Designing a minibinder against a Bacillales protein

The starting design is a 92-residue minibinder that lays its third and fourth helices against a mostly helical face of the target, a lincosamide nucleotidyltransferase-like C-terminal domain-containing protein from Bacillales. All structures and binding outcomes here come from computation, not from experiment.

Target sequence: MFIYDSTGKLKGYLDFLKGDGPERKTNDNVNFAFNNLVNAWLMGVNILKRGEYARALESLSYVQKYVLQLIRIRENNVERWLNATKNLEYDLSEEAYAEYVSITSKLDEEELYRTYSNALHVVEGLVLVLADYYQFDINLKFLKKLHLQLTNWS

Starting binder: MDLIERVLAQEPDDTPKTRKAKRIAKVIARAIEKEGKKVTKSVVQFVLASVRNYQRDGDKQLLKEQLTYLAILEYDDEKLAKALIKVVNKEV

Backbone model:
């Protein structure tokens, strides 16, 4: 299966609809979601530091997308991996759904800073679990350096 | 086909915009190699994502900042950061 999301190409989606969808719990997919997550998170934090809160909220939607893809892999609930919010309230455990809730925000400076911080904590927890089953190209040292970006805010 | 080309080939070539993003991402990834750094699949994906973001918002300064973060956080190399900024200024 060759889905990299930037274009919305849906051959794998059509196969998914037939009920014999592509394998989603793969090292490639975990790294794809993680790498894009980190990229979107860094972008959003930089936009937030500029005081562009609407752009930061927009960028948060990409962070949410990739975090959710990792959550679904951890939850072994990958049928809707490419359309990850569909049926989410019923697909996720209470704990996983609460993680997703913790990374939602209203358009507010304080809420956005809190939410970007929450996203990093959720990702750290995801990596700890998923690293038992998958090999991440970017190691946990990089993730710790991201925490330092948060603590040096303001 | 080497790693950089293989990773970029996984992105469909269905529009001129996508082809341009892959060309720019390749130039940047090759500059990282030229500075003596190992370029992993994840690094190529990070670079491509940064270029795609630039295509959406036109924010060249943000692209430079993303590449600076990559150089510092992944490679701990300020000289690389400066080299990548020069590549963006020249090629983007």
């Amino acid at each position: 299966m060759f889905i990299y999301d930037s274009t919305g190409k849906l051959k794998g989606y059509l196969d998914f609809l037939k009920g014999d969808g592509p394998e989603r719990k793969t090292n490639d997919n975990v790294n794809f979601a993680f790498n894009n997550l980190v990229n979107a998170w860094l972008m959003g934090v930089n936009i937030l530091k500029r005081g562009e809160y609407a752009r930061a909220l927009e960028s948060l939607s990409y962070v949410q997308k990739y975090v959710l893809q990792l959550i679904r892999i951890r939850e072994n609930n990958v049928e809707r991996w490419l359309n990850a919010t569909k049926n989410l309230e019923y697909d996720l455990s209470e704990e996983a759904y609460a993680e997703y809730v913790s990374i939602t925000s209203k358009l507010d400076e304080e809420e956005l800073y809190r939410t970007y911080s929450n996203a990093l904590h959720v990702v750290e927890g995801l990596v700890l679990v998923l690293a038992d089953y998958y090999q991440f190209d970017i190691n946990l040292k990089f993730l710790k350096k991201l925490h330092l970006q948060l603590t040096n805010w303001s | 086909m080497d790693l950089i080309e293989r990773v970029l080939a996984q992105e469909p070539d269905d529009t001129p915009k996508t082809r341009k993003a892959k060309r720019i991402a390749k130039v940047i990834a090759r500059a990282i190699e030229k500075e003596g750094k190992k370029v992993t699949k994840s690094v190529v994906q990070f670079v491509l994502a940064s270029v795609r973001n630039y295509q959406r918002d036109g924010d060249k300064q943000l692209l430079k900042e993303q590449l600076t973060y990559l150089a510092i956080l992944e490679y701990d190399d300020e000289k690389l950061a400066k080299a990548l900024i020069k590549v963006v200024n020249k090629e983007v």

Binder helix 3 runs from target D28 past target N35 and N39 to target R55 and Y62. Helix 4 covers target L42, M43 and N46 and reaches target F142 and K145. Each step changes the incumbent, the best design so far. Residues are the binder's unless marked as the target's.

Step 1. Do E65R and Q66A, both in helix 4, leave predicted binding better or worse than the incumbent's? Result: Far worse. E65 formed a salt bridge with target R50, while Q66 hydrogen-bonded to the backbone of target N39 and M43. The variant cannot be placed reliably. Arginine may repel R50, and alanine has no side-chain hydrogen bonds to offer, so either could be responsible.

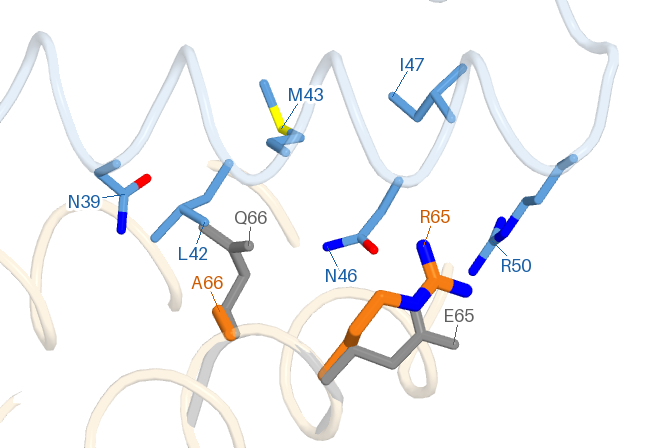
Q66A and E65R overlaid on the earlier pose near target N39, M43 and R50, with old side chains gray, new ones orange and target residues blue. Each close-up shows one of several predicted models, with close polar atoms joined by dashes; the description keeps to bonds found in a majority of the models.

Step 2. If you tried E11V and D59G, both in loops, what binding prediction would you anticipate? Result: A large decline. Position 11 stays out of contact. D59 paired with target R50 and R55, and glycine reaches neither, so the lost negative charge is the likelier cause.

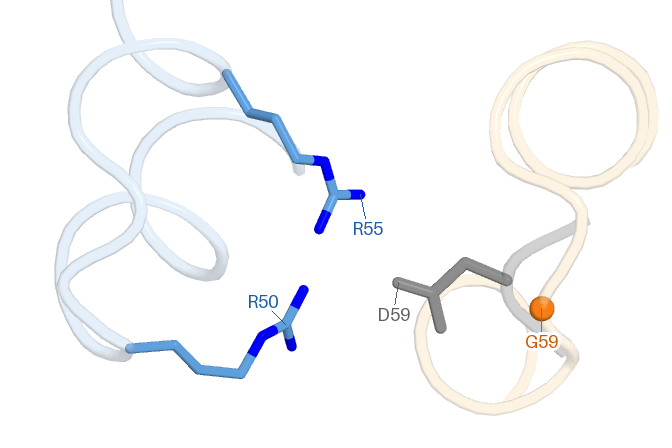
D59G with target R50 and R55.

Step 3. Up, down or flat: how do E11V and the helix 3 change K41P affect predicted binding? Result: About flat. Position 11 again makes no lasting contact. K41 gives up its salt bridge with target D28, and proline only grazes target D137, suggesting that this bridge is dispensable.

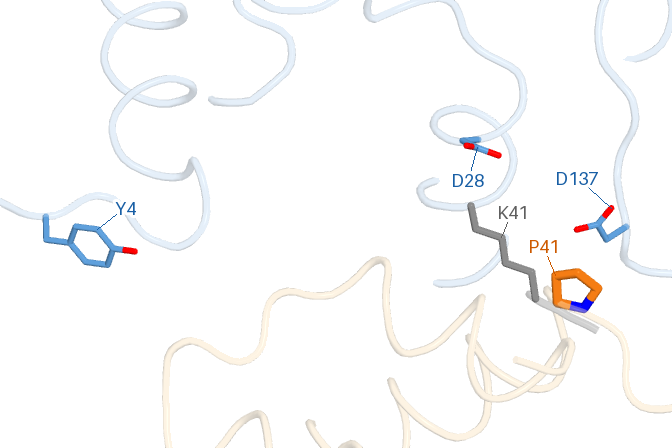
K41P with target Y4, D28 and D137.

Step 4. Is modelled binding better or worse with S50H in helix 3 plus L62F and Q66K in helix 4? Result: Far worse. S50 hydrogen-bonded to target N39, L62 rested against target M43 and I47, and Q66 bonded to the target backbone. No dependable binding arrangement emerges. Bulkier or charged replacements may fit this close-set region poorly.

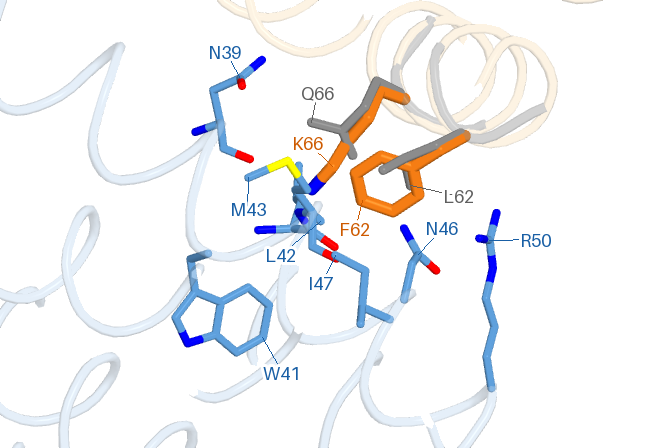
L62F and Q66K overlaid on the earlier pose near target N39, M43 and I47.

Step 5. What would you expect Q66Y and E74Y, in helix 4, to do to predicted binding? Result: A large decline. E74 only brushed target I138 and F142, whereas Q66 lay against target M43 and bonded to the backbone there. The variant's position is uncertain, perhaps because a rigid ring cannot stand in for glutamine's flexible amide.

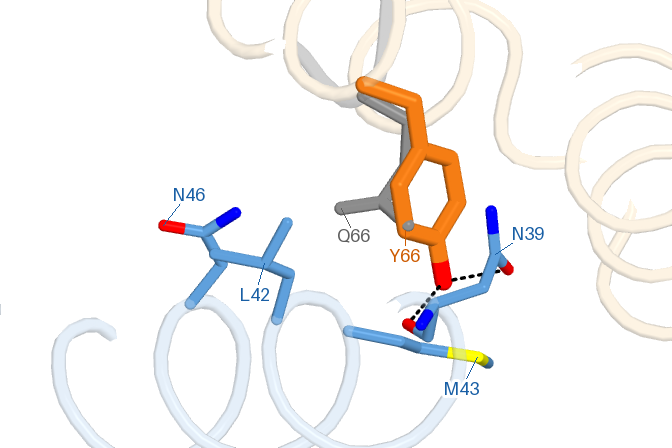
Q66Y with target N39, L42, M43 and N46.

Step 6. Does computed binding go up, down or stay flat with D14N in a loop and F46M in helix 3? Result: About flat. Position 14 stays out of contact. F46 touched target N39 and L42, with a backbone hydrogen bond to N39; methionine meets target N35 and I138 instead. Q66 gains a hydrogen bond to target N46. The new contacts may offset the old.

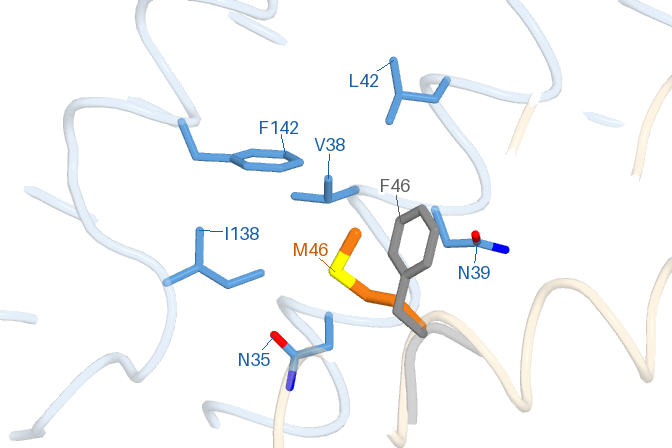
F46M with target N35, N39, L42 and I138.

Step 7. Do A49D in helix 3 and Q66D in helix 4 make predicted binding better or worse? Result: Far worse. A49 sat against target N39, close to Q66's backbone bonds, and the variant has no trustworthy placement. Aspartate is shorter than glutamine and cannot donate its hydrogen bonds, and burying charge at either position is probably costly.

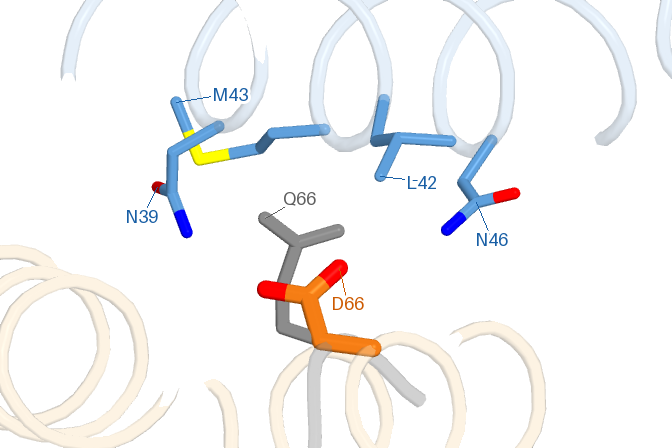
Q66D with target N39, L42, M43 and N46.

Step 8. If you tried Y69S in helix 4 and D76E in the following loop, what prediction would you anticipate? Result: An improvement, and both changes carry forward. Y69 touched target L42 and Q149 and hydrogen-bonded to target N46; serine keeps only L42. The longer E76 reaches target K145 for a salt bridge that D76 lacked. Q66 bonds to target N46, while Q45 leaves target F32. Reduced bulk, the new bridge or both may help.

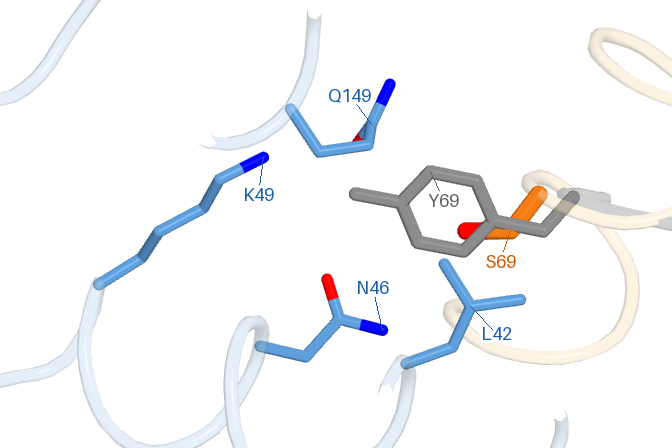
Y69S with target L42, N46 and Q149.

Step 9. Up, down or flat: where do F46Q and E76D take modelled binding? Result: About flat. Q46 keeps the backbone hydrogen bond to target N39 but loses the ring's packing there and against target L42. D76 drops the bridge to target K145, and E74 leaves target F142. Neither the ring nor the bridge appears essential.

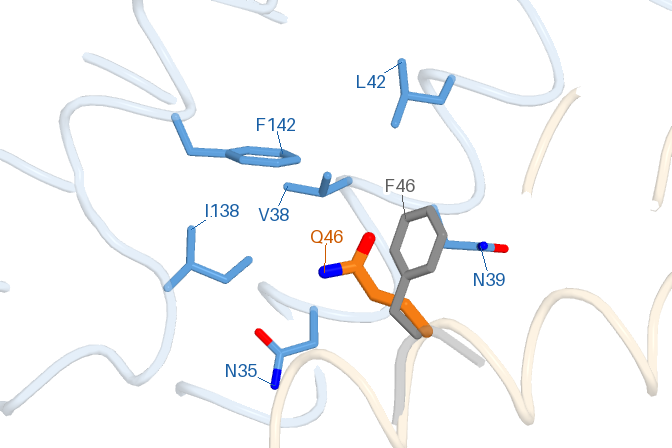
F46Q with target N35, N39, L42 and I138.

Step 10. With D57G in helix 3 and E76D, is predicted binding better or worse? Result: Worse. The salt bridges from D57 to target R55 and from E76 to target K145 both vanish. Since E76D was tolerated in step 9, suspicion falls on D57G or the combination. Glycine may also loosen the helix.

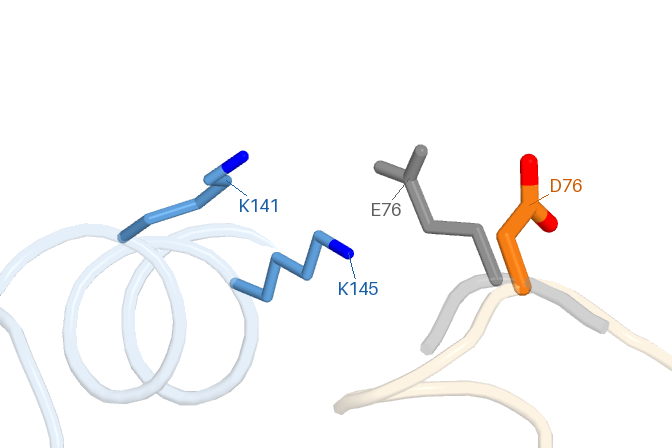
E76D with target K141 and K145.

Step 11. What prediction would you anticipate for N53D in helix 3 and L73F in helix 4? Result: A decline. Position 53 still touches target M43, now with a charged group. F73 keeps target F142, K145 and Q149 but trades target L42 for L146. E74 gains contacts with target I138 and N139, while Q66 loses its bond to target N46. The charge may be unwelcome, or the ring may shift helix 4.

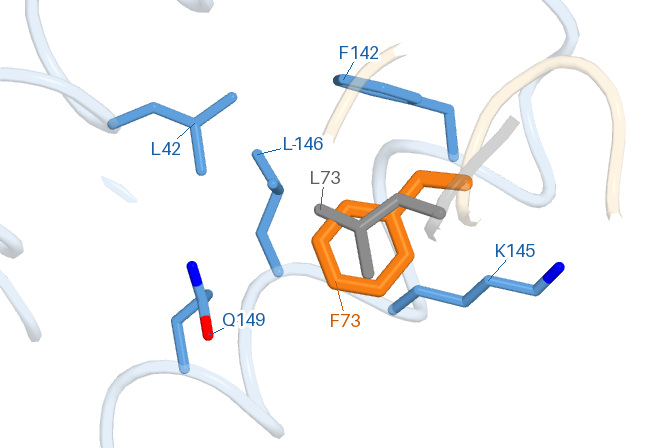
L73F with target L42, F142, K145, L146 and Q149.

Step 12. Do S69N and E74L, in helix 4, send computed binding up, down or leave it flat? Result: Up, and both join the incumbent. Position 69 still meets target L42 and position 74 target F142, while Q66's bond to target N46 disappears. The contacts explain little, although leucine plausibly suits an aromatic neighbour better than glutamate does.

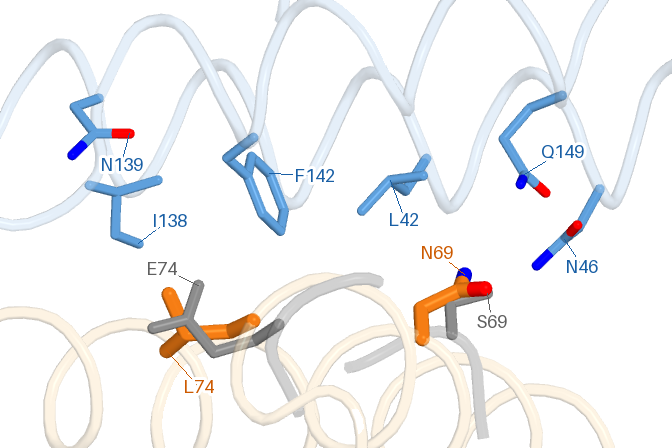
S69N and E74L with target L42, N46 and F142.

Step 13. Do N53Q, L73N and E76Y leave modelled binding better or worse? Result: Far worse. Q53 stays against target M43 but loses the hydrogen bond to target N39. N73 remains by target F142 and K145, losing target L42 and the backbone bond to K145. Y76 touches K145 without a salt bridge. A polar group on this hydrophobic patch may hurt, but the losses cannot be separated.

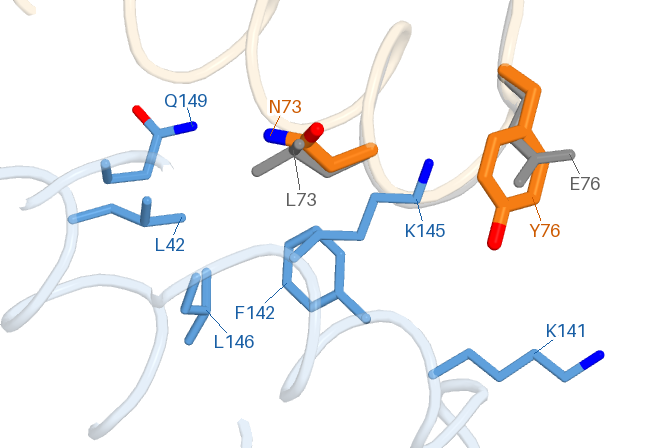
L73N and E76Y with target L42, F142 and K145.

Step 14. If you tried N69L and L74Y in helix 4, what would you expect of predicted binding? Result: A decline. L69 touches target L42 as asparagine did, and Y74 adds target I138 to the existing contact with F142. These contacts do not explain the drop, though both replacements may be too bulky.

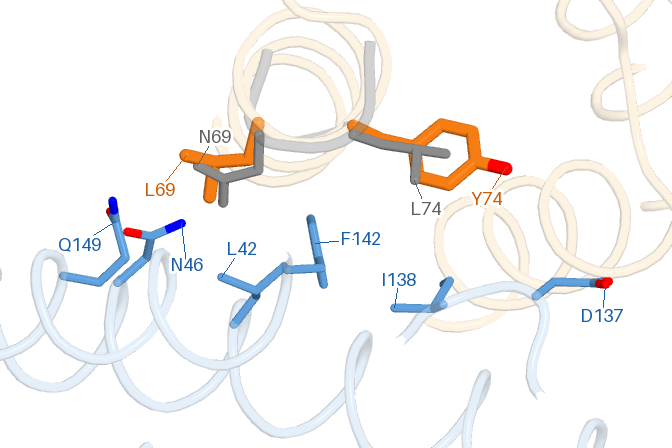
N69L and L74Y with target L42, I138 and F142.

Step 15. Up, down or flat: how do E11N in a loop, T18A in helix 2 and D57T in helix 3 affect predicted binding? Result: Up, and all three are kept. Positions 11 and 18 remain out of contact. T57 only skims target R55, so the bridge lost in step 10 is not required. R56 gains a hydrogen bond to target Y62, N69 bonds to target N46 and E65 settles against N46, while Q66 leaves target L42. A subtle reseating may explain the gain.

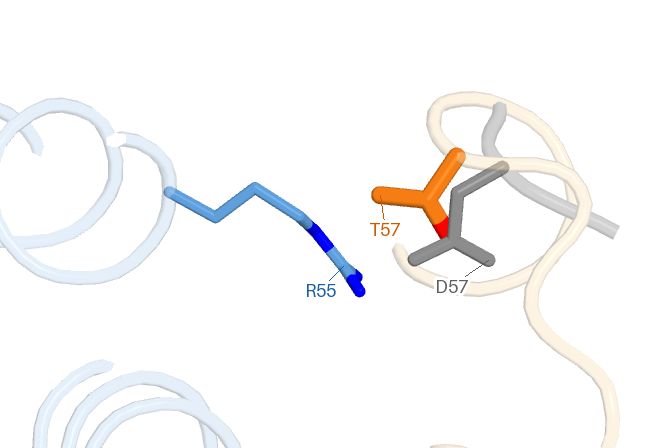
D57T with target R55.

The best design is the step 15 variant, which differs from the start by E11N, T18A, D57T, Y69N, E74L and D76E. Its interface is modelled with confidence, and it is predicted to bind far better than the starting design.

Final binder: MDLIERVLAQNPDDTPKARKAKRIAKVIARAIEKEGKKVTKSVVQFVLASVRNYQRTGDKQLLKEQLTNLAILLYEDEKLAKALIKVVNKEV

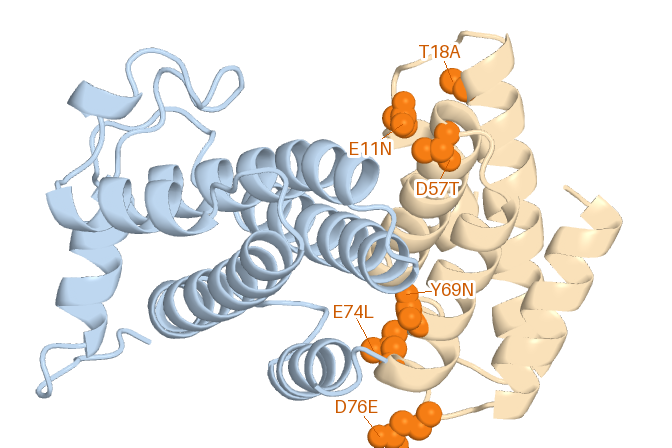
The final complex, with the target pale blue, the binder pale orange and side chains that differ from the start as orange spheres.

The predictions favor a binder with small or neutral polar side chains around target N35 and N39: S42, Q45, A49, S50 and N53. They favor Q66 against the target backbone, since every variant replacing it fares far worse, though always alongside other changes. Acidic D59 and E65 complement target R50, with D59 also engaging target R55. Leucines suit the hydrophobic patches, L62 at target M43 and I47, and L73 and L74 at target F142. Position 69 does best with a modest polar side chain that can reach target N46.

Position 46 appears tolerant, and the salt bridges from 41, 57 and 76 seem optional. The predictions argue against added bulk or charge near target N39 and M43, removing the acids facing target R50, glycine at 57 or 59, and aromatic rings at 73 or 74. Each of these cautions is an inference from changes made in combination.